# Designing a minibinder for a bacterial HIT domain protein

The surface this binder covers is an exposed β-strand edge of a bacterial HIT domain-containing protein, flanked by a helix and several loops. The 68-residue binder pairs its first strand with that edge and rests its own helix alongside.

Target sequence: MSDECIFCKIIKGEIPCNKVLENDKFLAFHDINPVTKVHILVIPKNHVANIAHLTEEKAAYVEGILPFIKDVAKEAGLSADGYRVVFNTGAKAGQSVFHLHAHILGGQELGWPEI

Starting binder: DEEFEALEITIGKNEDGKWYAQVLIFYYPEDEGGEEEMAYVYLNEIFEKLDDAFDAIDEVFKKILKQQ

A model of the two together, with the target as the first chain:
């Protein structure tokens, strides 16, 4: 856990958050600057900068994150209509806090993915 | 080095009431200027049940993590 990281401070309770759900490995809370009607952040309690920094040894930090995200989406009322989960890697992708986090985006029409 | 910009998971209900699941990785090619954002499609399928869609997503997610 890093003393310089704002998300680590939230995990420690040093900075308040609007909590949605928590277990022994993950914390979910509302984004303070939402871009969709429901915008929730999901973070592992063990610090790692992003997916690209998940070494084989650190893969355990995110073990179970997708089942947890499913529970968070259900808690937020998103299970009936769907949602998007985004992990950004690096500043060019818009990552501003270098503690791995998933964005859960929903509660409205999201536009269809173009492949 | 990092080769992708974003991992995007989309879970939605189609017009038939079935669940589509998409897992995409977006990246910029390593050419000069990074002219276009490109996407790798790791999953783009339709499932009868939400749980089956999520299981497929979780399996793909684990594969992506191993390729880091």
């Amino acid at each position: 856990m890093s003393d310089e990281c704002i998300f680590c401070k939230i995990i420690k309770g040093e900075i308040p958050c609007n909590k949605v759900l928590e277990n022994d490995k993950f914390l979910a809370f509302h984004d303070i600057n939402p871009v969709t009607k429901v915008h929730i952040l999901v973070i592992p309690k063990n610090h790692v900068a992003n997916i690209a920094h998940l070494t084989e040894e650190k893969a355990a930090y995110v073990e179970g994150i997708l089942p947890f995200i499913k529970d968070v989406a259900k808690e937020a009322g998103l299970s009936a209509d769907g949602y998007r989960v985004v992990f950004n890697t690096g500043a060019k992708a818009g990552q501003s806090v270098f503690h791995l986090h998933a964005h859960i985006l929903g509660g409205q029409e999201l536009g269809w993915p173009e492949i | 080095d990092e080769e992708f910009e974003a991992l995007e998971i989309t879970i939605g209900k189609n017009e038939d009431g079935k669940w589509y699941a998409q897992v995409l990785i977006f990246y910029y090619p390593e050419d000069e200027g990074g002219e276009e954002e490109m996407a790798y499609v790791y999953l783009n399928e339709i499932f009868e049940k939400l749980d089956d869609a999520f299981d497929a997503i979780d399996e793909v997610f684990k594969k992506i993590l191993k390729q880091q």

All structures and effects on binding here come from computer predictions, and none is measured. Each design applies swaps in the binder to the current lead, initially the starting sequence.

## Leucine 24 to phenylalanine

Leu24, on the binder's second strand, only grazes the target's Ile115. What does a ring do here?

Predicted binding is essentially unchanged, so the lead stays. Phe24 finds no lasting partner on the target.

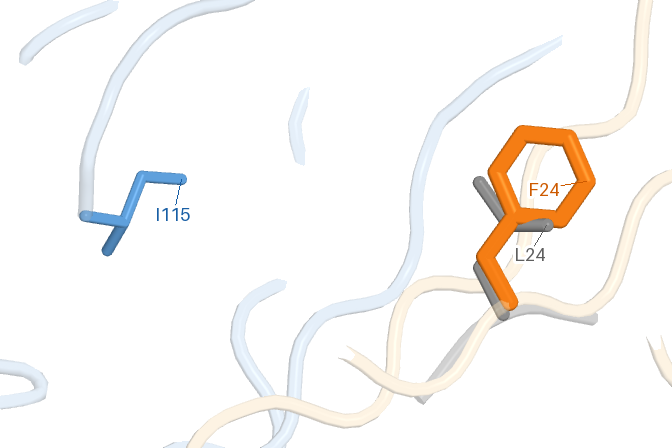
Leucine 24 to phenylalanine near the target's Ile115, with old side chains gray, new ones orange and target residues blue. Dashes in these pictures mark polar contacts in a single prediction; the text goes by what most predictions agree on, which may be fewer bonds.

## Leucine 7 to valine, phenylalanine 54 to glutamate

First-strand Leu7 touches the target's Ile51 and Phe87, while helical Phe54 lies against its Leu66, Lys70 and Tyr83. How do a shorter chain and an acid compare?

They come out level in the prediction and are set aside. Val7 loses Ile51 but keeps its backbone hydrogen bond to Phe87. Glu54 forms a salt bridge with Lys70 and a hydrogen bond with Tyr83, perhaps offsetting lost hydrophobic contact.

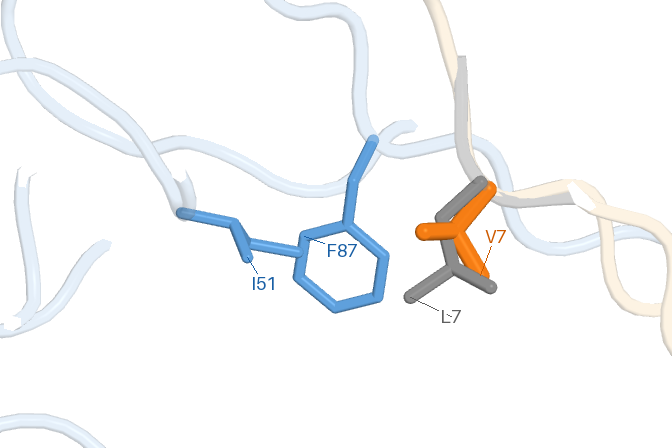
Leucine 7 to valine, with the target's Ile51 and Phe87.

## Phenylalanine 4 to isoleucine, glutamate 5 to glutamine

Early in the first strand, Phe4 meets the target's Ile51 and Thr89, and Glu5 pairs with Thr89's backbone and touches Ala93. What follows from removing ring and charge?

Predicted affinity hardly moves, and the lead stands. Ile4 merely brushes Thr89 while Gln5 keeps glutamate's contacts, suggesting the phenyl ring contributes little.

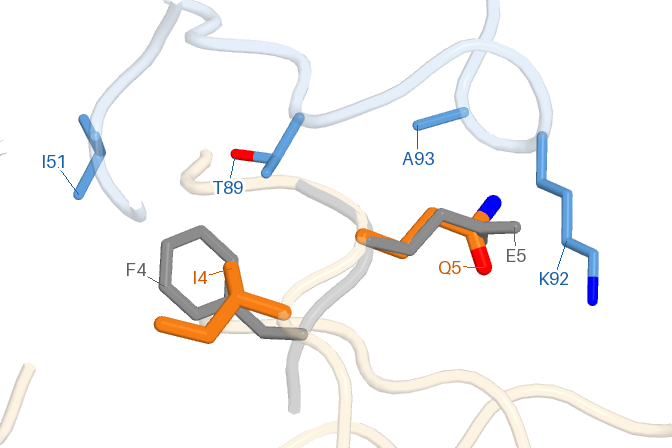
Phenylalanine 4 to isoleucine and glutamate 5 to glutamine, with the target's Ile51, Thr89, Lys92 and Ala93.

## Glutamate 5 to glutamine, isoleucine 11 to leucine

Glu5 pairs with the target's Thr89, and Ile11, farther along the strand, pairs with and leans on its Tyr83. Do two conservative swaps matter?

Predicted binding is stronger, and this becomes the current lead. Both backbone bonds persist, though Gln5 leaves Ala93. The binder's Ile9, Lys13 and Phe54 newly reach the target's Leu66, Ala80 and Pro67, respectively. The binder may sit more snugly, but neither swap can be credited alone.

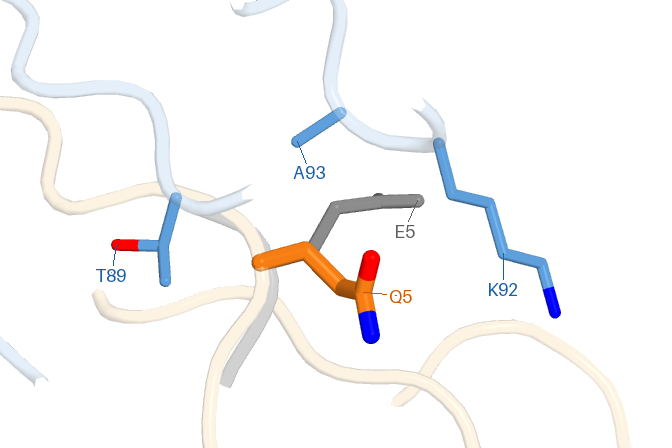
Glutamate 5 to glutamine, with the target's Thr89, Lys92 and Ala93.

## Threonine 10 to asparagine, glycine 12 to phenylalanine

On the same strand, Thr10 hydrogen-bonds to the target's Arg84, and Gly12 skims its Asp81 and Gly82. What happens with larger side chains?

The pair is predicted to improve binding, and both swaps carry forward. Asn10 keeps the hydrogen bond and rests against Arg84 and Trp112. Phe12 nestles among Gly82, Tyr83, Arg84, Leu110 and Trp112, and the binder's Lys13 gains a backbone bond to Asp81. Filling this partly hydrophobic patch plausibly helps, although the swaps are not tested separately.

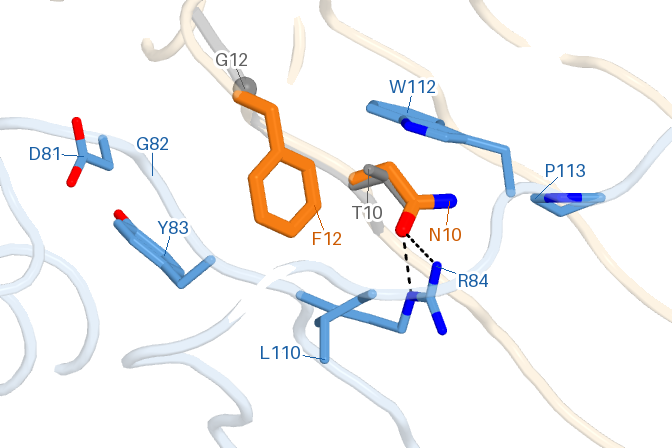
Threonine 10 to asparagine and glycine 12 to phenylalanine, with target residues including Arg84, Leu110 and Trp112.

## Leucine 11 to arginine, aspartate 58 to glutamate

Leu11 lies against the target's Tyr83, and Asp58, in the binder's helix, touches its Leu66. How do longer, charged side chains fare?

Predicted binding is far weaker, so the lead is retained. No reliable bound arrangement emerges. Burying arginine in place of leucine could be costly, but Glu58 may share the blame.

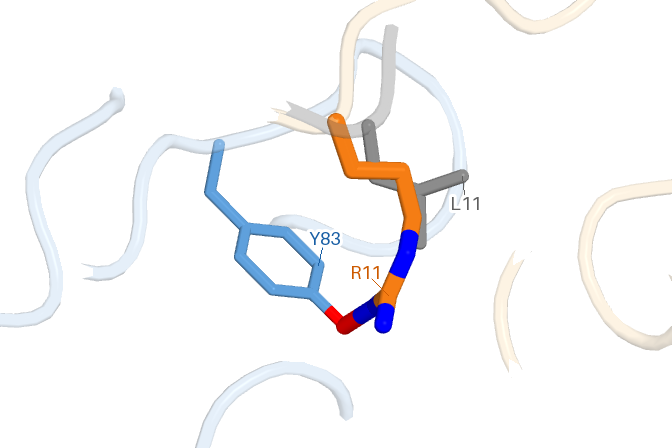
Leucine 11 to arginine, with the target's Tyr83.

## Glutamate 8 to serine, phenylalanine 61 to isoleucine

First-strand Glu8 forms a salt bridge with the target's Arg84, and helical Phe61 spans its Ile65, Leu66 and Phe87. What does shrinking both do?

This design comes out far behind in the prediction and is dropped. Ser8 scarcely reaches the target, and Ile61 retains only Leu66, which the binder's Ile9 no longer touches. The lost salt bridge, the thinner hydrophobic cluster or both could be responsible.

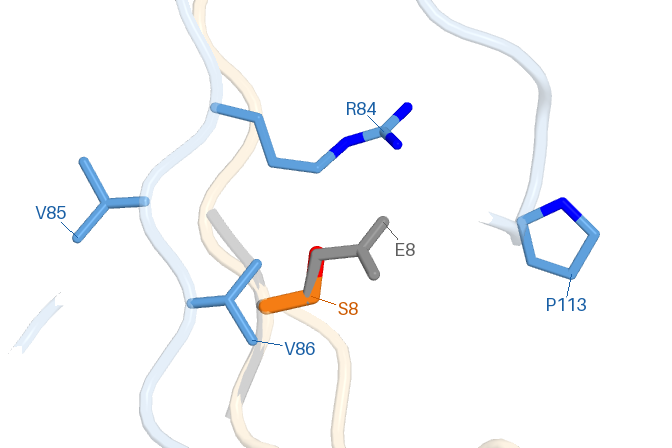
Glutamate 8 to serine, with the target's Arg84, Val85, Val86 and Pro113.

## Lysine 13 to arginine

Lys13, late in the first strand, hydrogen-bonds to the backbone of the target's Ala80 and Asp81. Does the kind of positive group matter?

Predicted affinity is about the same, and lysine stays. Arg13 loses the Ala80 bond but still pairs with Asp81, through backbone atoms that both residues share.

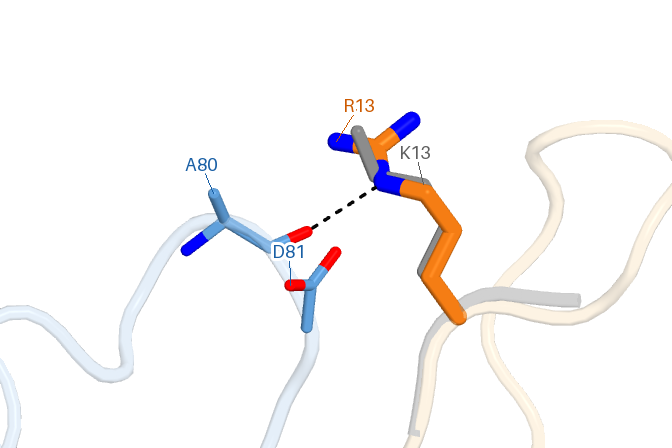
Lysine 13 to arginine, with the target's Ala80 and Asp81.

## Phenylalanine 4 to histidine

Phe4 sits against the target's Ile51 and Thr89. How does a polar ring compare?

Predicted affinity is higher, and His4 joins the current lead. It lies against the target's Gly90 and Lys92 and hydrogen-bonds to Lys92's backbone, while the binder's Gln5 settles against Thr89. That bond, which neither a phenylalanine nor an isoleucine side chain can make, likely explains the gain.

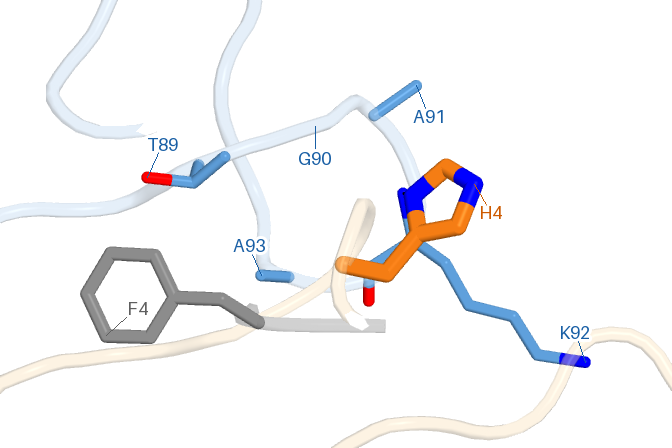
Phenylalanine 4 to histidine, with the old binder laid onto the new pose beside the target's Thr89 through Ala93.

## Glutamate 8 to isoleucine

Glu8 makes its salt bridge with the target's Arg84. What if it turns hydrophobic?

The prediction shows no real difference, so glutamate remains. Ile8 contacts Arg84, Val86 and Pro113, and the salt bridge appears dispensable.

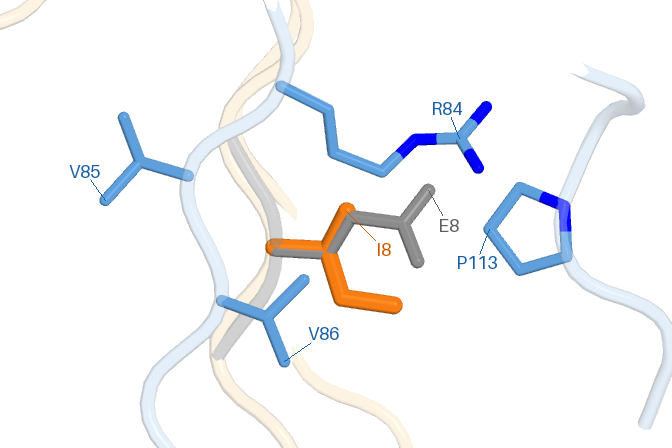
Glutamate 8 to isoleucine, with the target's Arg84, Val85, Val86 and Pro113.

## Leucine 7 to tyrosine, glutamate 30 to glutamine

Leu7 pairs with and touches the target's Phe87, while Glu30, in a binder loop, grazes its Lys92. What do a ring and an amide bring?

Predicted binding holds steady, as does the lead. Tyr7 reaches Ile51 and Gln30's backbone bonds to Lys92, but the binder's Gln5 and Phe61 each shed a contact, possibly cancelling any benefit.

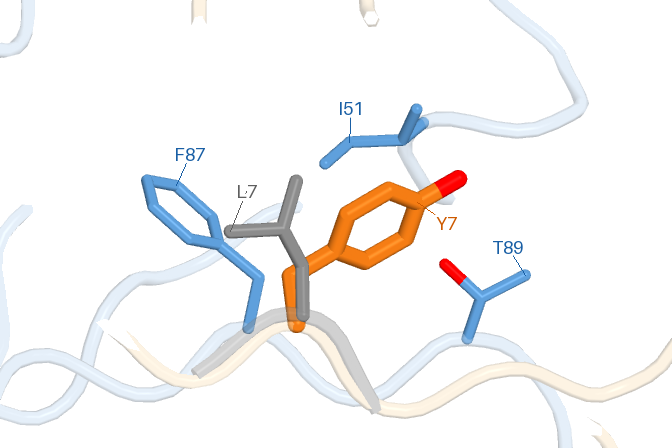
Leucine 7 to tyrosine, with the target's Ile51, Phe87 and Thr89.

## Leucine 7 to arginine, glycine 34 to phenylalanine

Leu7 rests on the target's Phe87, and the binder's loop residue Gly34 has no regular partner. What comes of adding charge and bulk?

The swaps are predicted to impair binding severely and are discarded. The complex has no dependable predicted structure. Arginine may suit a site that accepts valine, leucine and tyrosine poorly, or the loop may need glycine's flexibility.

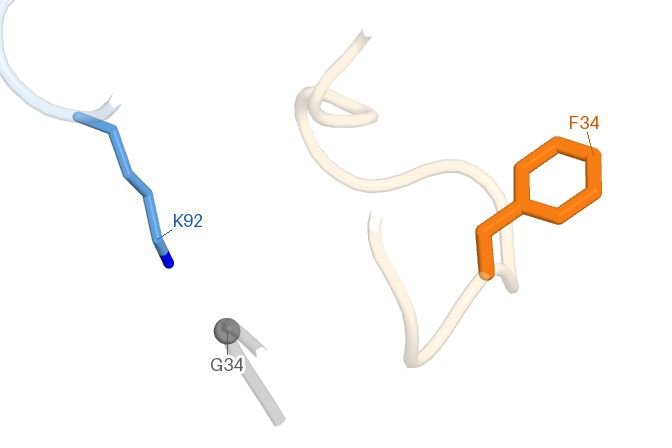
Glycine 34 to phenylalanine near the target's Lys92, with the variant laid onto the earlier design's pose.

## Tyrosine 28 to valine, asparagine 44 to tyrosine

Second-strand Tyr28 touches the target's Lys92 and Ala93, and third-strand Asn44 brushes its Ile115. Does size matter at these positions?

Predicted affinity is similar, leaving the lead in place. Val28 keeps both contacts and Tyr44 still only brushes Ile115, so neither ring seems important.

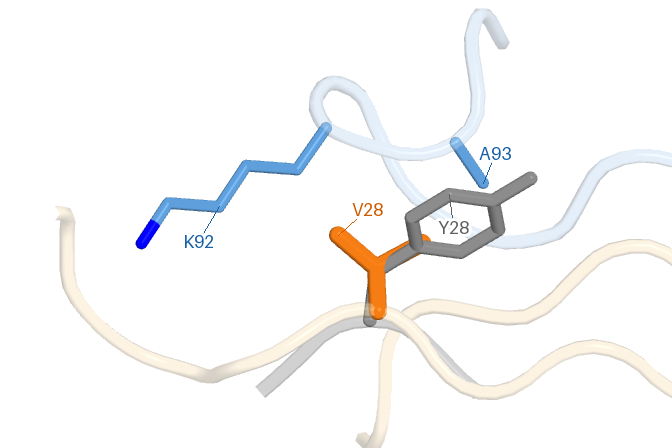
Tyrosine 28 to valine, with the target's Lys92 and Ala93.

## Glutamate 8 to serine, aspartate 51 to tyrosine

Glu8 and helical Asp51 form salt bridges with the target's Arg84 and Lys70, respectively. What is the effect of replacing both?

The design ties with the lead in the prediction and is not adopted. Ser8 makes only glancing contact, and Tyr51 lies against Lys70. Serine's tolerance here points to Ile61 as the likelier cause of the earlier drop, though the designs differ elsewhere too.

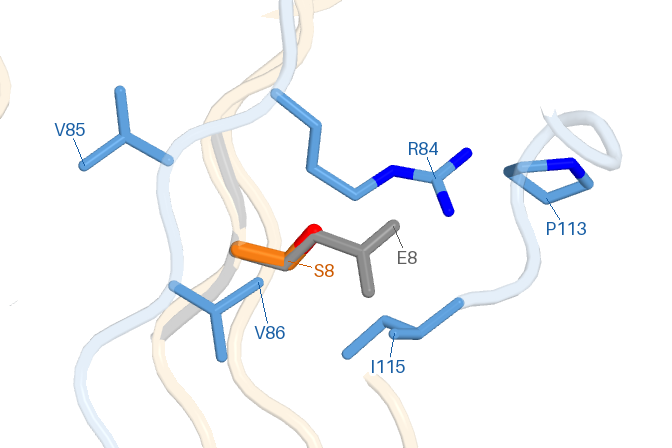
Glutamate 8 to serine, with target residues including Arg84, Val86 and Pro113.

## Tyrosine 20 to aspartate

Second-strand Tyr20 leans on the target's Trp112. How does a small acid perform there?

Predicted binding barely shifts, and tyrosine is kept. Asp20 still touches Trp112, so an aromatic partner seems optional at this position.

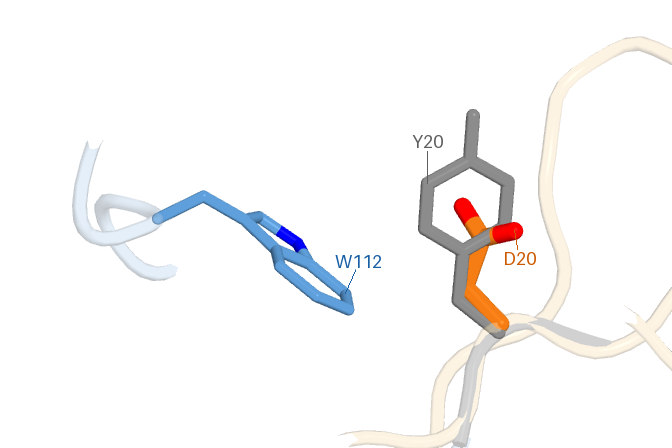
Tyrosine 20 to aspartate, with the target's Trp112.

## Lysine 13 to arginine, glutamine 22 to leucine

Lys13 bonds to the target's Ala80 and Asp81, while second-strand Gln22 skims its Pro113. What do these swaps do together?

Predicted affinity is comparable, and the lead is unchanged. Arg13 again loses Ala80, while Leu22 and the binder's Asn10 now touch Pro113. The contacts do not reveal why this brings no gain.

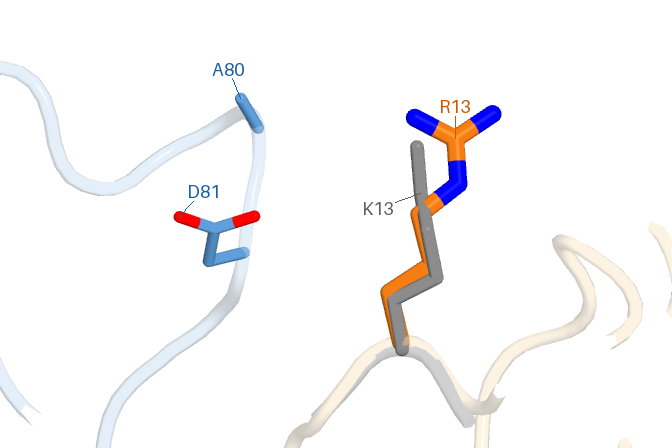
Lysine 13 to arginine, with the target's Ala80 and Asp81.

## What the predictions favor

The best design carries His4, Gln5, Asn10, Leu11 and Phe12, and its predicted binding is far stronger than at the start.

Final binder: DEEHQALEINLFKNEDGKWYAQVLIFYYPEDEGGEEEMAYVYLNEIFEKLDDAFDAIDEVFKKILKQQ

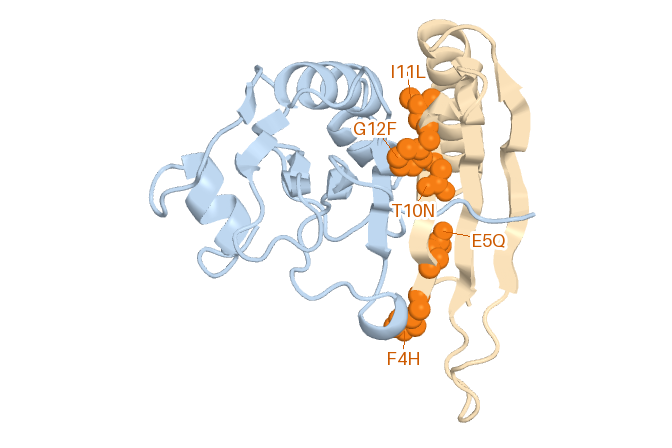
The whole final complex, with the target pale blue, the binder pale orange and side chains that differ from the start as orange spheres.

The predictions favor a strand whose residues 5, 7, 9, 11 and 13 pair with the backbone of the target's Thr89, Phe87, Val85, Tyr83 and Asp81. They favor uncharged, largely hydrophobic side chains at binder positions 7, 9 and 11, backed by Phe61 against the target's Ile65, Leu66 and Phe87. At the strand's ends, they favor a hydrogen-bonding ring at position 4 near the target's Lys92, and an aromatic at 12, alongside Asn10, near its Leu110 and Trp112.

The salt bridges from binder positions 8 and 51 look replaceable, and second-strand swaps make little predicted difference. Arginine at 7 or 11 and a smaller side chain at 61 are best avoided, although each appears only with another swap.